# Antibody variants against a putative mannose-6-phosphate isomerase

The target is a putative mannose-6-phosphate isomerase from Micrococcales: MTNLDDRRADVFSVERPWGDFRSFCQNERATVKVITVNPGQRLSLQTHAQRAEMWTVLDAAPLEVTVGERTWSAEQGELIWVPQGAVHRMANTGDRPARILEVGFGHFDEEDIVRIEDDYARD

The starting antibody Fv, numbered sequentially along each chain, is: VH: QVQLVQSGAEVKKPGASVKVSCKAFGYTFKYSDMHWVRQAPGQGLEWVGWIFLLTGTTKYAQKFQGRVTMTRDTSISTAYMELSRLRSDDTAVYYCAREGETDEGAGLDVWGQGTMVTVSS VL: DIQMTQSPSSVSASVGDRVTIACRASQDISNNLNWYQQRPGKAPQLLIYAADKLQSGVPSRFSGSGSGTDFTLTINSLQPEDFATYYCQQFNIFSVTFGGGTKLEIK

Computed backbone of the complex, before any changes:
Amino acid sequence: MTNLDDRRADVFSVERPWGDFRSFCQNERATVKVITVNPGQRLSLQTHAQRAEMWTVLDAAPLEVTVGERTWSAEQGELIWVPQGAVHRMANTGDRPARILEVGFGHFDEEDIVRIEDDYARD
Amino acid sequence: QVQLVQSGAEVKKPGASVKVSCKAFGYTFKYSDMHWVRQAPGQGLEWVGWIFLLTGTTKYAQKFQGRVTMTRDTSISTAYMELSRLRSDDTAVYYCAREGETDEGAGLDVWGQGTMVTVSS
Amino acid sequence: DIQMTQSPSSVSASVGDRVTIACRASQDISNNLNWYQQRPGKAPQLLIYAADKLQSGVPSRFSGSGSGTDFTLTINSLQPEDFATYYCQQFNIFSVTFGGGTKLEIK
């Protein structure tokens, strides 16, 4: 098990005469995805044993996020840290697709999903 | 073993209320969504609503809006459904059912045994 | 609300037969379709989620297919325990809708 530090302090924006850019990570091993959540849909609550994640909301759409014991409506551009082992999910409570940029740190394995039903400590 | 155990059968008169309980075993109760589904005798399945057990946030089918209240007590891993102003056509078996986990969608993967609610004059 | 129409409403078949059950959604639901089995006097049980994914512990003789509006549950070589009622269901956080059910009876 690795403890991956919160990367949100690495994120910065730069203004240029032609526009701007936002930098999320540099020279890191990372798995990067854009996740689209369709209207009225949500992912399962889950954990990952081998990675941490950083999310940023790409669209101004109502996207409800859960990380650990917090659930809130994420704002466009908001940075969200998902610590290794944290319970998490996304839910689209709006009427159009909503996108999140996900940057995964650590080892990515699509089968690295720990089902919550295997955690007897909650009983 | 993952299990949902519901309260016993109820007989009510029209106009009364009923509160059905659903106790969870074998998994982390608060990190889940619970659905309530009913089935009138000889009829199909009808969704009543869901509750997100972590926050207590609910969504009810429009047909039940204003008559149903779903709650939970996370300290005893128990969800509740209360249906008020009962009518004879509310006679049904009421099930609690847990929403499952996948990245690819969700089904109701664990069901309680059902609670018969009979509404008669 | 999304309407779910199952056909047939009932079917008679023998052990060993292959049976197909259809479910049609009133609008495109992509693959957000689940199938349940309910034996007489019992709670429903999840068979298939996401249109074609087999729930853990469900025999491989069950399969699902379809996307969009038209979905099929297939049982290849019926067993005695398969005589039950089958429901399709669309899953949306605003509204969850079941089909009317298909009763599978022994011939």

All structures and binding effects here are computed, so experiments might show something different.

## CDR-H1 and CDR-H3

What happens if VH Thr28 goes to Asn and VH Ser32 to Arg, both in CDR-H1? The starting design cannot be placed reliably on the target, so its contacts are unknown. Predicted binding is weaker, and the start remains the working design. Arginine may be too bulky for a serine's place, but this variant's placement is also uncertain.

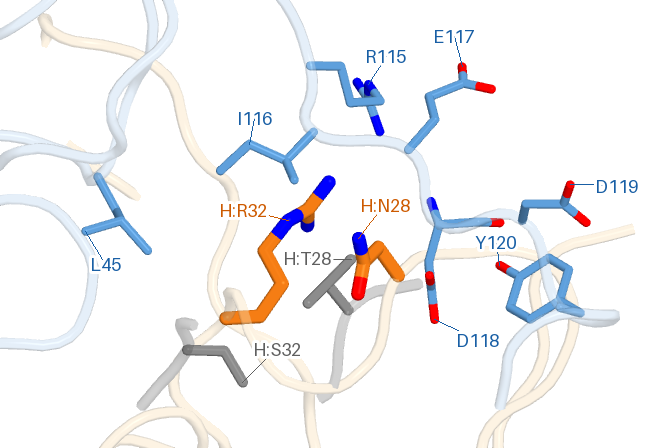
VH Thr28 to Asn and Ser32 to Arg, with old side chains gray, new ones orange, and target residues, including Ile116 and Glu117, blue. These views use one predicted model apiece and draw its polar contacts as dashes; a bond that most other predictions lack is treated as absent in the text.

How about VH Asp33 to Tyr in CDR-H1, with VH Glu101 to Thr and Thr102 to Ser in CDR-H3? The set is computed to be unfavorable. It removes two negative charges and adds a ring, and these effects cannot be separated.

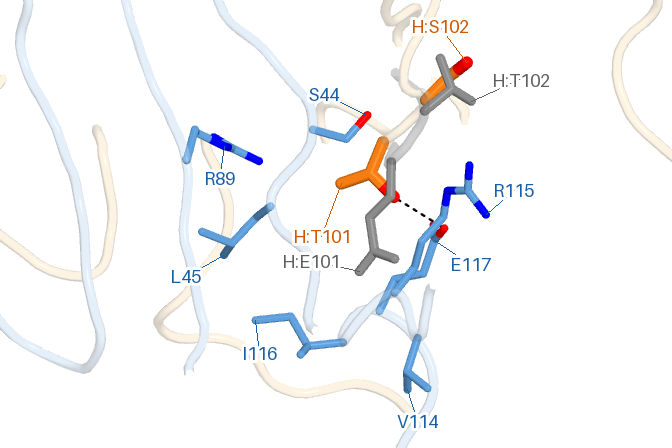
VH Glu101 to Thr and Thr102 to Ser, with target Ser44, Leu45 and Arg115.

## CDR-L1 and CDR-L3

Does CDR-L1 benefit from VL Asn32 to Asp? Computed binding goes down. The two side chains are nearly the same shape, so the likely cost is the new negative charge or the lost hydrogen-bond donor.

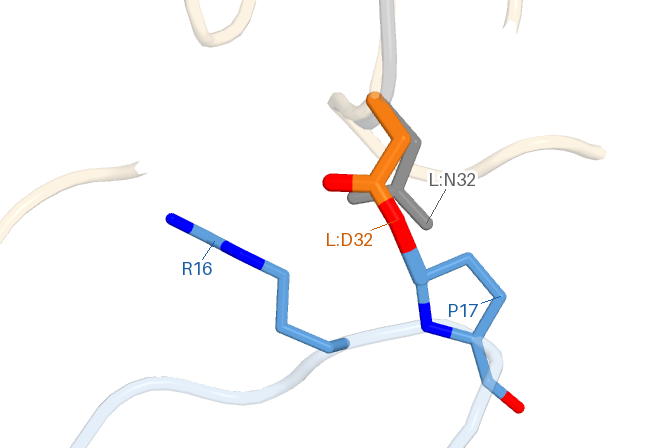
VL Asn32 to Asp, with the old binder overlaid on the new pose, and target Arg16 and Pro17.

What does VL Ile93 to Asn do in CDR-L3? It is expected to reduce affinity. A polar amide replaces a hydrocarbon of similar size, which suggests that nonpolar surface matters here.

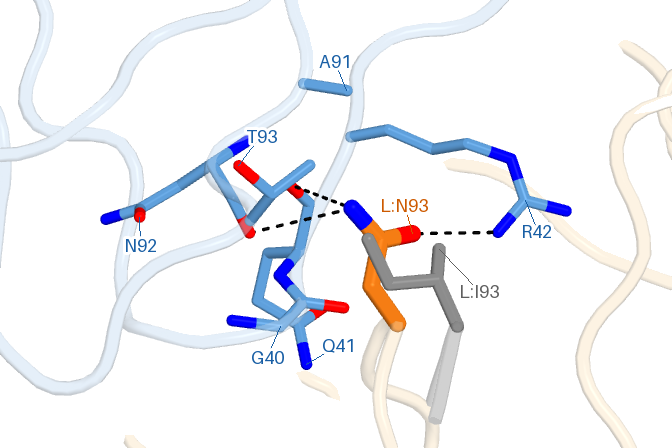
VL Ile93 to Asn, with target Gly40, Arg42 and Thr93.

## Across the VH loops

Suppose VH Lys30 goes to Leu and Tyr31 to Arg in CDR-H1, and VH Asp103 to Tyr in CDR-H3: which way does the prediction move? Predicted binding is weaker. Charges and rings both move, and without a dependable structure the cause stays open.

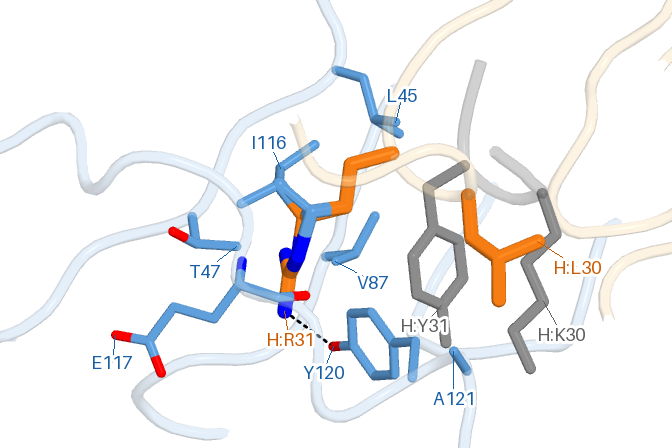
VH Tyr31 to Arg and Lys30 to Leu, with target Leu45, Val87 and Ile116.

What if VH Tyr31 to Arg comes with VH Phe52 to Asn in CDR-H2 and VH Asp109 to Phe in CDR-H3? This too is computed to be unfavorable. VH Arg31 is common to both variants, but is never tested alone.

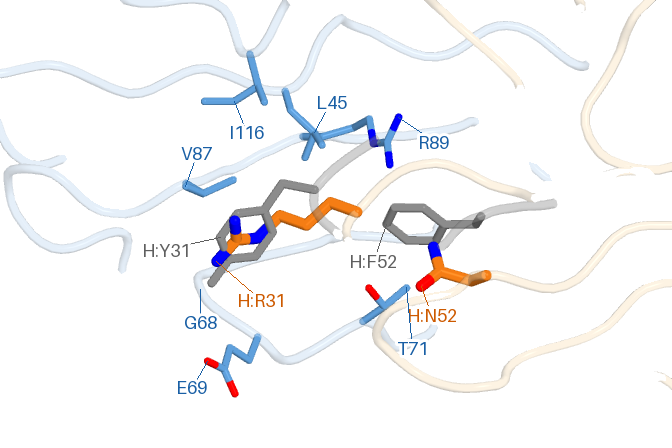
VH Tyr31 to Arg and Phe52 to Asn, with target Glu69, Val87 and Arg89.

How does the design respond to VH Gly26 to Trp in CDR-H1, plus VH Gly100 to His and Asp103 to Leu in CDR-H3? Computed binding goes down. Replacing glycines can restrict a loop's shape, though the lost aspartate could equally be responsible.

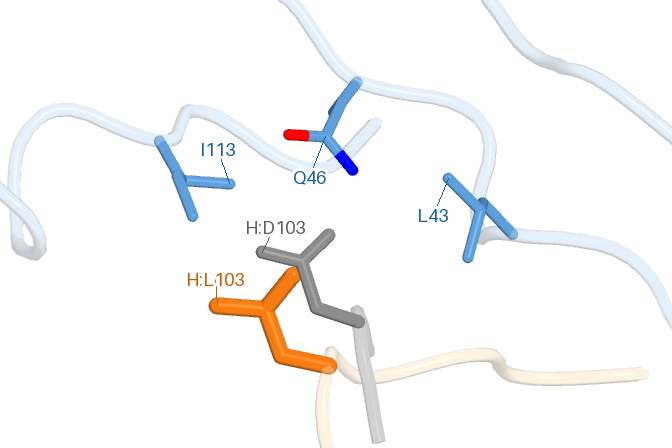
VH Asp103 to Leu, with target Leu43, Gln46 and Ile113.

And a less polar CDR-H1, with VH Gly26 to Leu, Tyr27 to Phe and Asp33 to Gly? The combination is expected to reduce affinity. Both variants lacking VH Asp33 fall behind, a hint that this acid is useful, although each carries other substitutions.

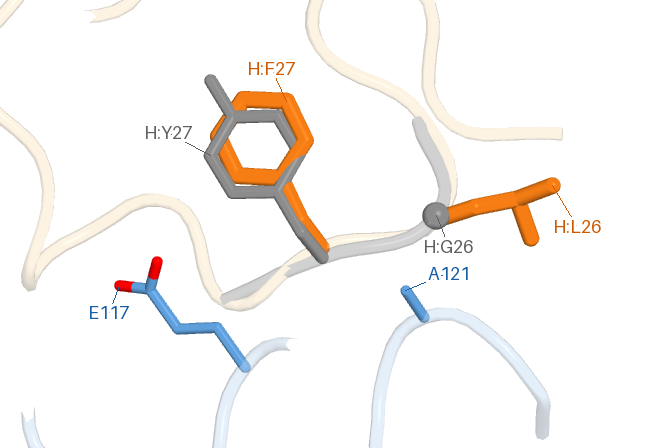
VH Tyr27 to Phe and Gly26 to Leu, with the old binder overlaid on the new pose, and target Glu117 and Ala121.

## The VH loops and CDR-L3

What comes of trading a hydroxyl for a methyl, with VH Thr102 to Val in CDR-H3? Predicted binding is about the same, so threonine stays. Its hydroxyl seems dispensable in this setting.

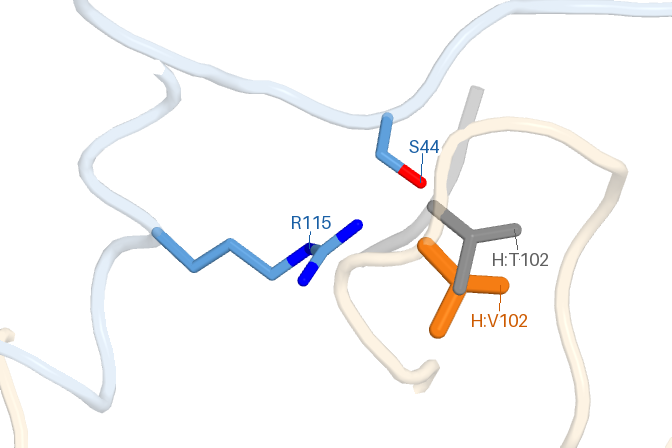
VH Thr102 to Val, with target Ser44 and Arg115.

Does VL Asn92 to Arg suit CDR-L3? The substitution is computed to be unfavorable. Either length or positive charge could be the difficulty, and the modelled complex is too uncertain to say which.

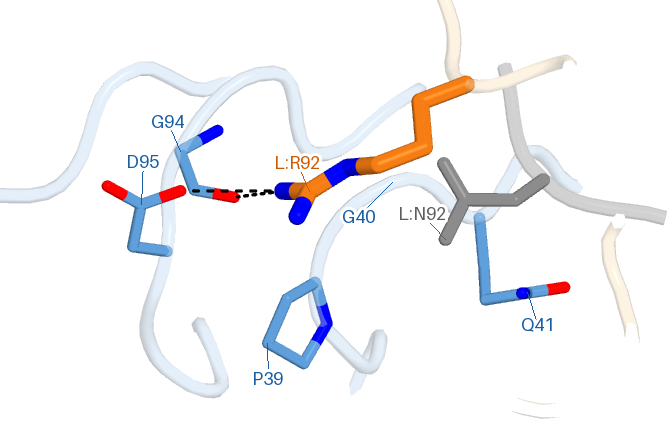
VL Asn92 to Arg, with target Pro39, Gly40 and Gln41.

What about exchanging rings in CDR-H2, with VH Phe52 to His? Computed binding goes down. Histidine is smaller and more polar, so this position probably prefers a hydrophobic ring.

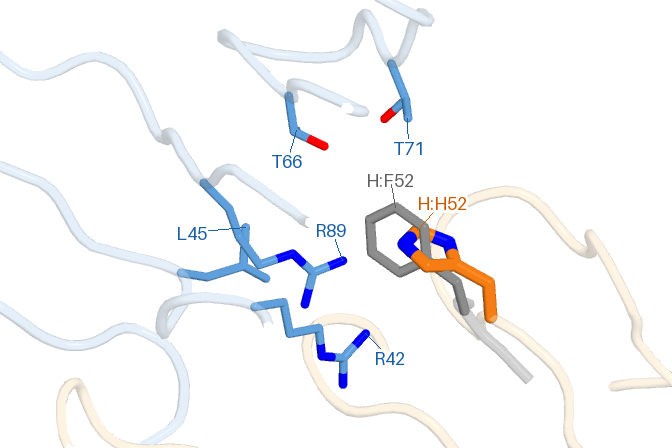
VH Phe52 to His, with target Leu45, Thr66 and Arg89.

What follows when VH Thr28 to Gly removes a side chain from CDR-H1? Predicted binding is essentially unchanged, suggesting that the threonine contributes little. The start is still the working design.

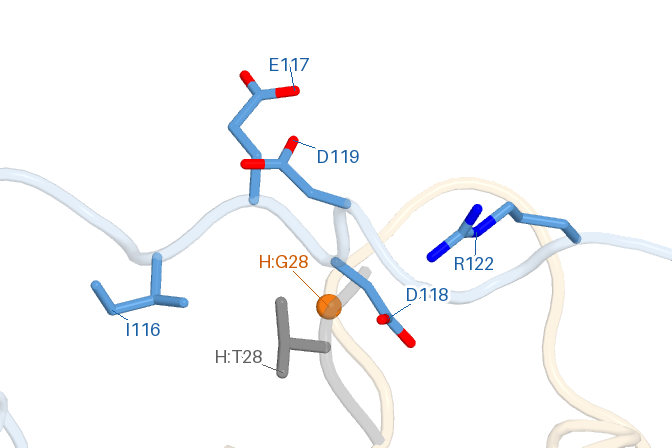
VH Thr28 to Gly, with target Ile116, Glu117 and Asp118.

What follows when VH Glu101 to Asn puts a shorter, neutral residue in CDR-H3? Predicted binding is stronger, and this variant becomes the working design. The complex can now be modelled with some confidence, and VH Asn101 just grazes target Ser44, Leu45 and Ile116. Such light contact hardly explains the gain, which may come from removing a charge beside nonpolar side chains. The earlier VH Thr101 also removes that charge, but its companion substitutions could mask any benefit.

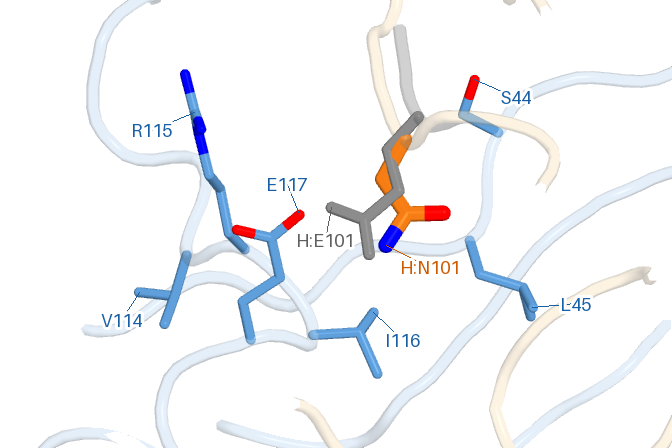
VH Glu101 to Asn, with target Ser44, Leu45 and Ile116.

How do VH Tyr31 to Phe in CDR-H1 and VL Phe94 to Tyr in CDR-L3 fare together? In the working design, VH Tyr31 hydrogen-bonds to target Glu69 and rests against Val87 and Ile116, while VL Phe94 lies on target Gly40 and Thr93. Computed binding holds about level, and neither substitution is kept. VH Phe31 touches the same residues but loses the hydrogen bond. VL Tyr94 still meets target Gly40 and hydrogen-bonds to the backbone of target Thr93 and Gly94. The loss and gain may cancel, or both may be minor.

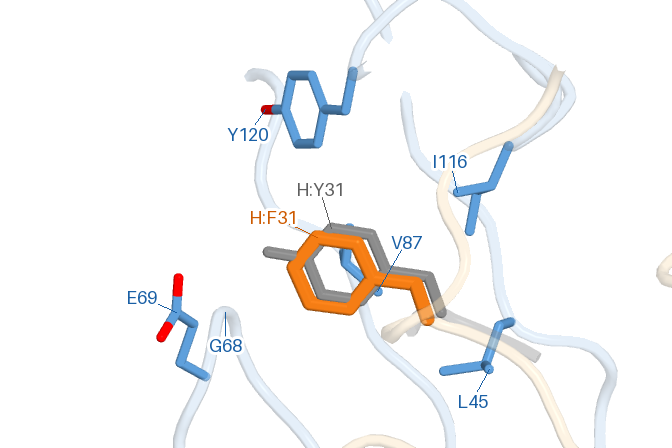
VH Tyr31 to Phe, with target Glu69, Val87 and Ile116.

What of VH Gly26 to Trp and Thr28 to Asn, joined by VL Phe94 to Asn? Beforehand, VH Gly26 brushes target Glu117, VH Thr28 sits against target Ile116, and VL Phe94 covers target Gly40 and Thr93. Computed binding goes up by a large margin, and all three enter the working design.

VL Asn94 touches target Thr93 and hydrogen-bonds to its backbone. VH Trp26 only skims target Asp118 and Tyr120, as VH Asn28 does target Ile116, Glu117 and Asp118. Elsewhere, VH Phe52 settles against target Thr66, and VH Asn101 against target Ser44 and Leu45. Packing is lost between VH Tyr27 and target Glu117 and between VH Asp103 and target Ile113, as is a hydrogen bond from the VH Thr102 backbone to target Ser44.

The gain may therefore reflect a shift in how the whole antibody sits. No single substitution can take the credit: both VH changes appear in earlier unfavorable sets, and VL Tyr94 reaches the same target backbone without a net gain.

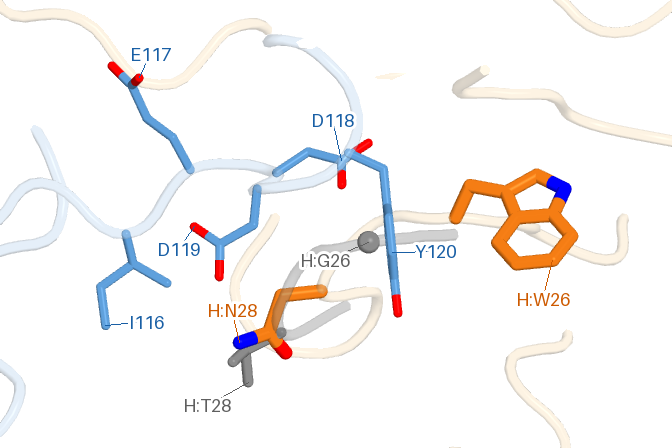
VH Thr28 to Asn and Gly26 to Trp, with target Ile116, Asp118 and Tyr120.

## CDR-H2 and CDR-L1

What happens with VH Thr57 to Val in CDR-H2 and VL Asn32 to Phe in CDR-L1? VH Thr57 makes only glancing contact with target Glu64 and Thr71, and VL Asn32 leans on target Gln41. The pair is expected to enhance affinity and is carried forward. VH Val57 fits against target Thr71, while VL Phe32 spans target Asn38 and Gln41. Closer packing is a plausible reason, since even polar residues offer methyl groups and flat amide faces to nonpolar partners. Each substitution's share is unknown.

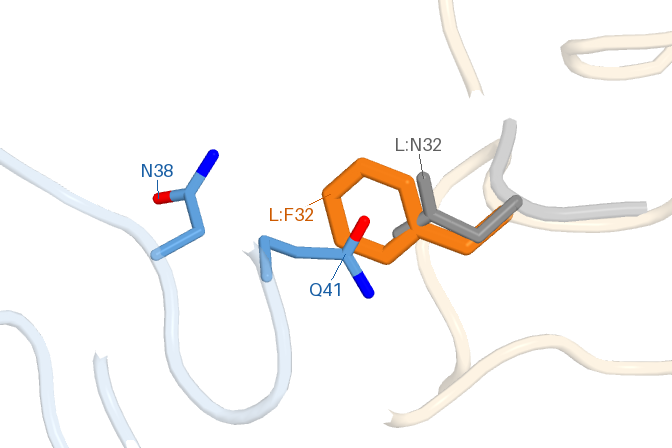
VL Asn32 to Phe, with target Asn38 and Gln41.

## The whole interface

The best design overall carries VH Trp26, Asn28, Val57 and Asn101, with VL Phe32 and Asn94: VH: QVQLVQSGAEVKKPGASVKVSCKAFWYNFKYSDMHWVRQAPGQGLEWVGWIFLLTGVTKYAQKFQGRVTMTRDTSISTAYMELSRLRSDDTAVYYCAREGNTDEGAGLDVWGQGTMVTVSS VL: DIQMTQSPSSVSASVGDRVTIACRASQDISNFLNWYQQRPGKAPQLLIYAADKLQSGVPSRFSGSGSGTDFTLTINSLQPEDFATYYCQQFNINSVTFGGGTKLEIK

Its predicted binding is far stronger than that of the start, and its interface is modelled with moderate confidence.

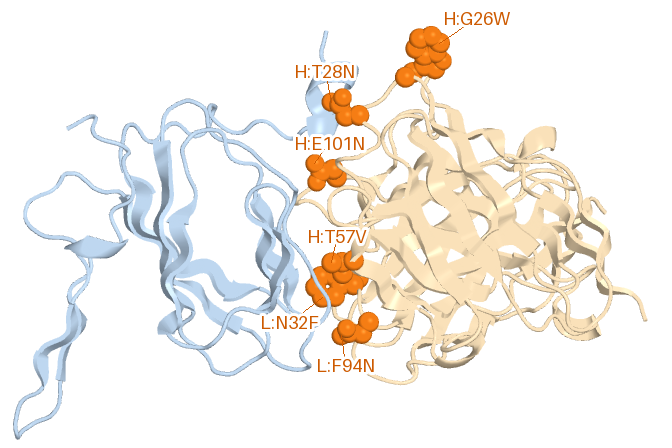
The final complex, with the target pale blue, the binder pale orange, and side chains that differ from the start as orange spheres.

So what does this target want? The predictions favor acids where they can meet its arginines. VH Asp33 forms salt bridges with target Arg42 and Arg89, and VH Glu99 with target Arg42. VH Asp103 pairs with target Arg115 and hydrogen-bonds to target Ser44 and Gln46, although none of these acids is tested alone. At VH 101, neutral asparagine is preferred to glutamate, and in the final model it hydrogen-bonds to the backbone of target Leu45.

Around that leucine, the models favor aromatic rings: VH Tyr31, which also covers target Val87 and Ile116, and VH Phe52, which also meets target Thr66 and Arg89. Target Thr71 takes a hydrogen bond from VH Thr55 and nonpolar contact from VH Val57.

VL holds the target loops around Gly40 and Thr93. Backbone hydrogen bonds run from VL Phe91 to target Gln41 and from VL Ile93 to target Gly40. The favored combination has a ring at VL 32, a hydrophobic side chain at VL 93 and small amides at VL 92 and 94.

The predictions argue most directly against Glu at VH 101, His at VH 52, Asp at VL 32, Arg at VL 92 and Asn at VL 93. More tentatively, because the evidence comes from combined substitutions, they disfavor arginine at VH 31 or 32 and giving up the acids at VH 33 and 103.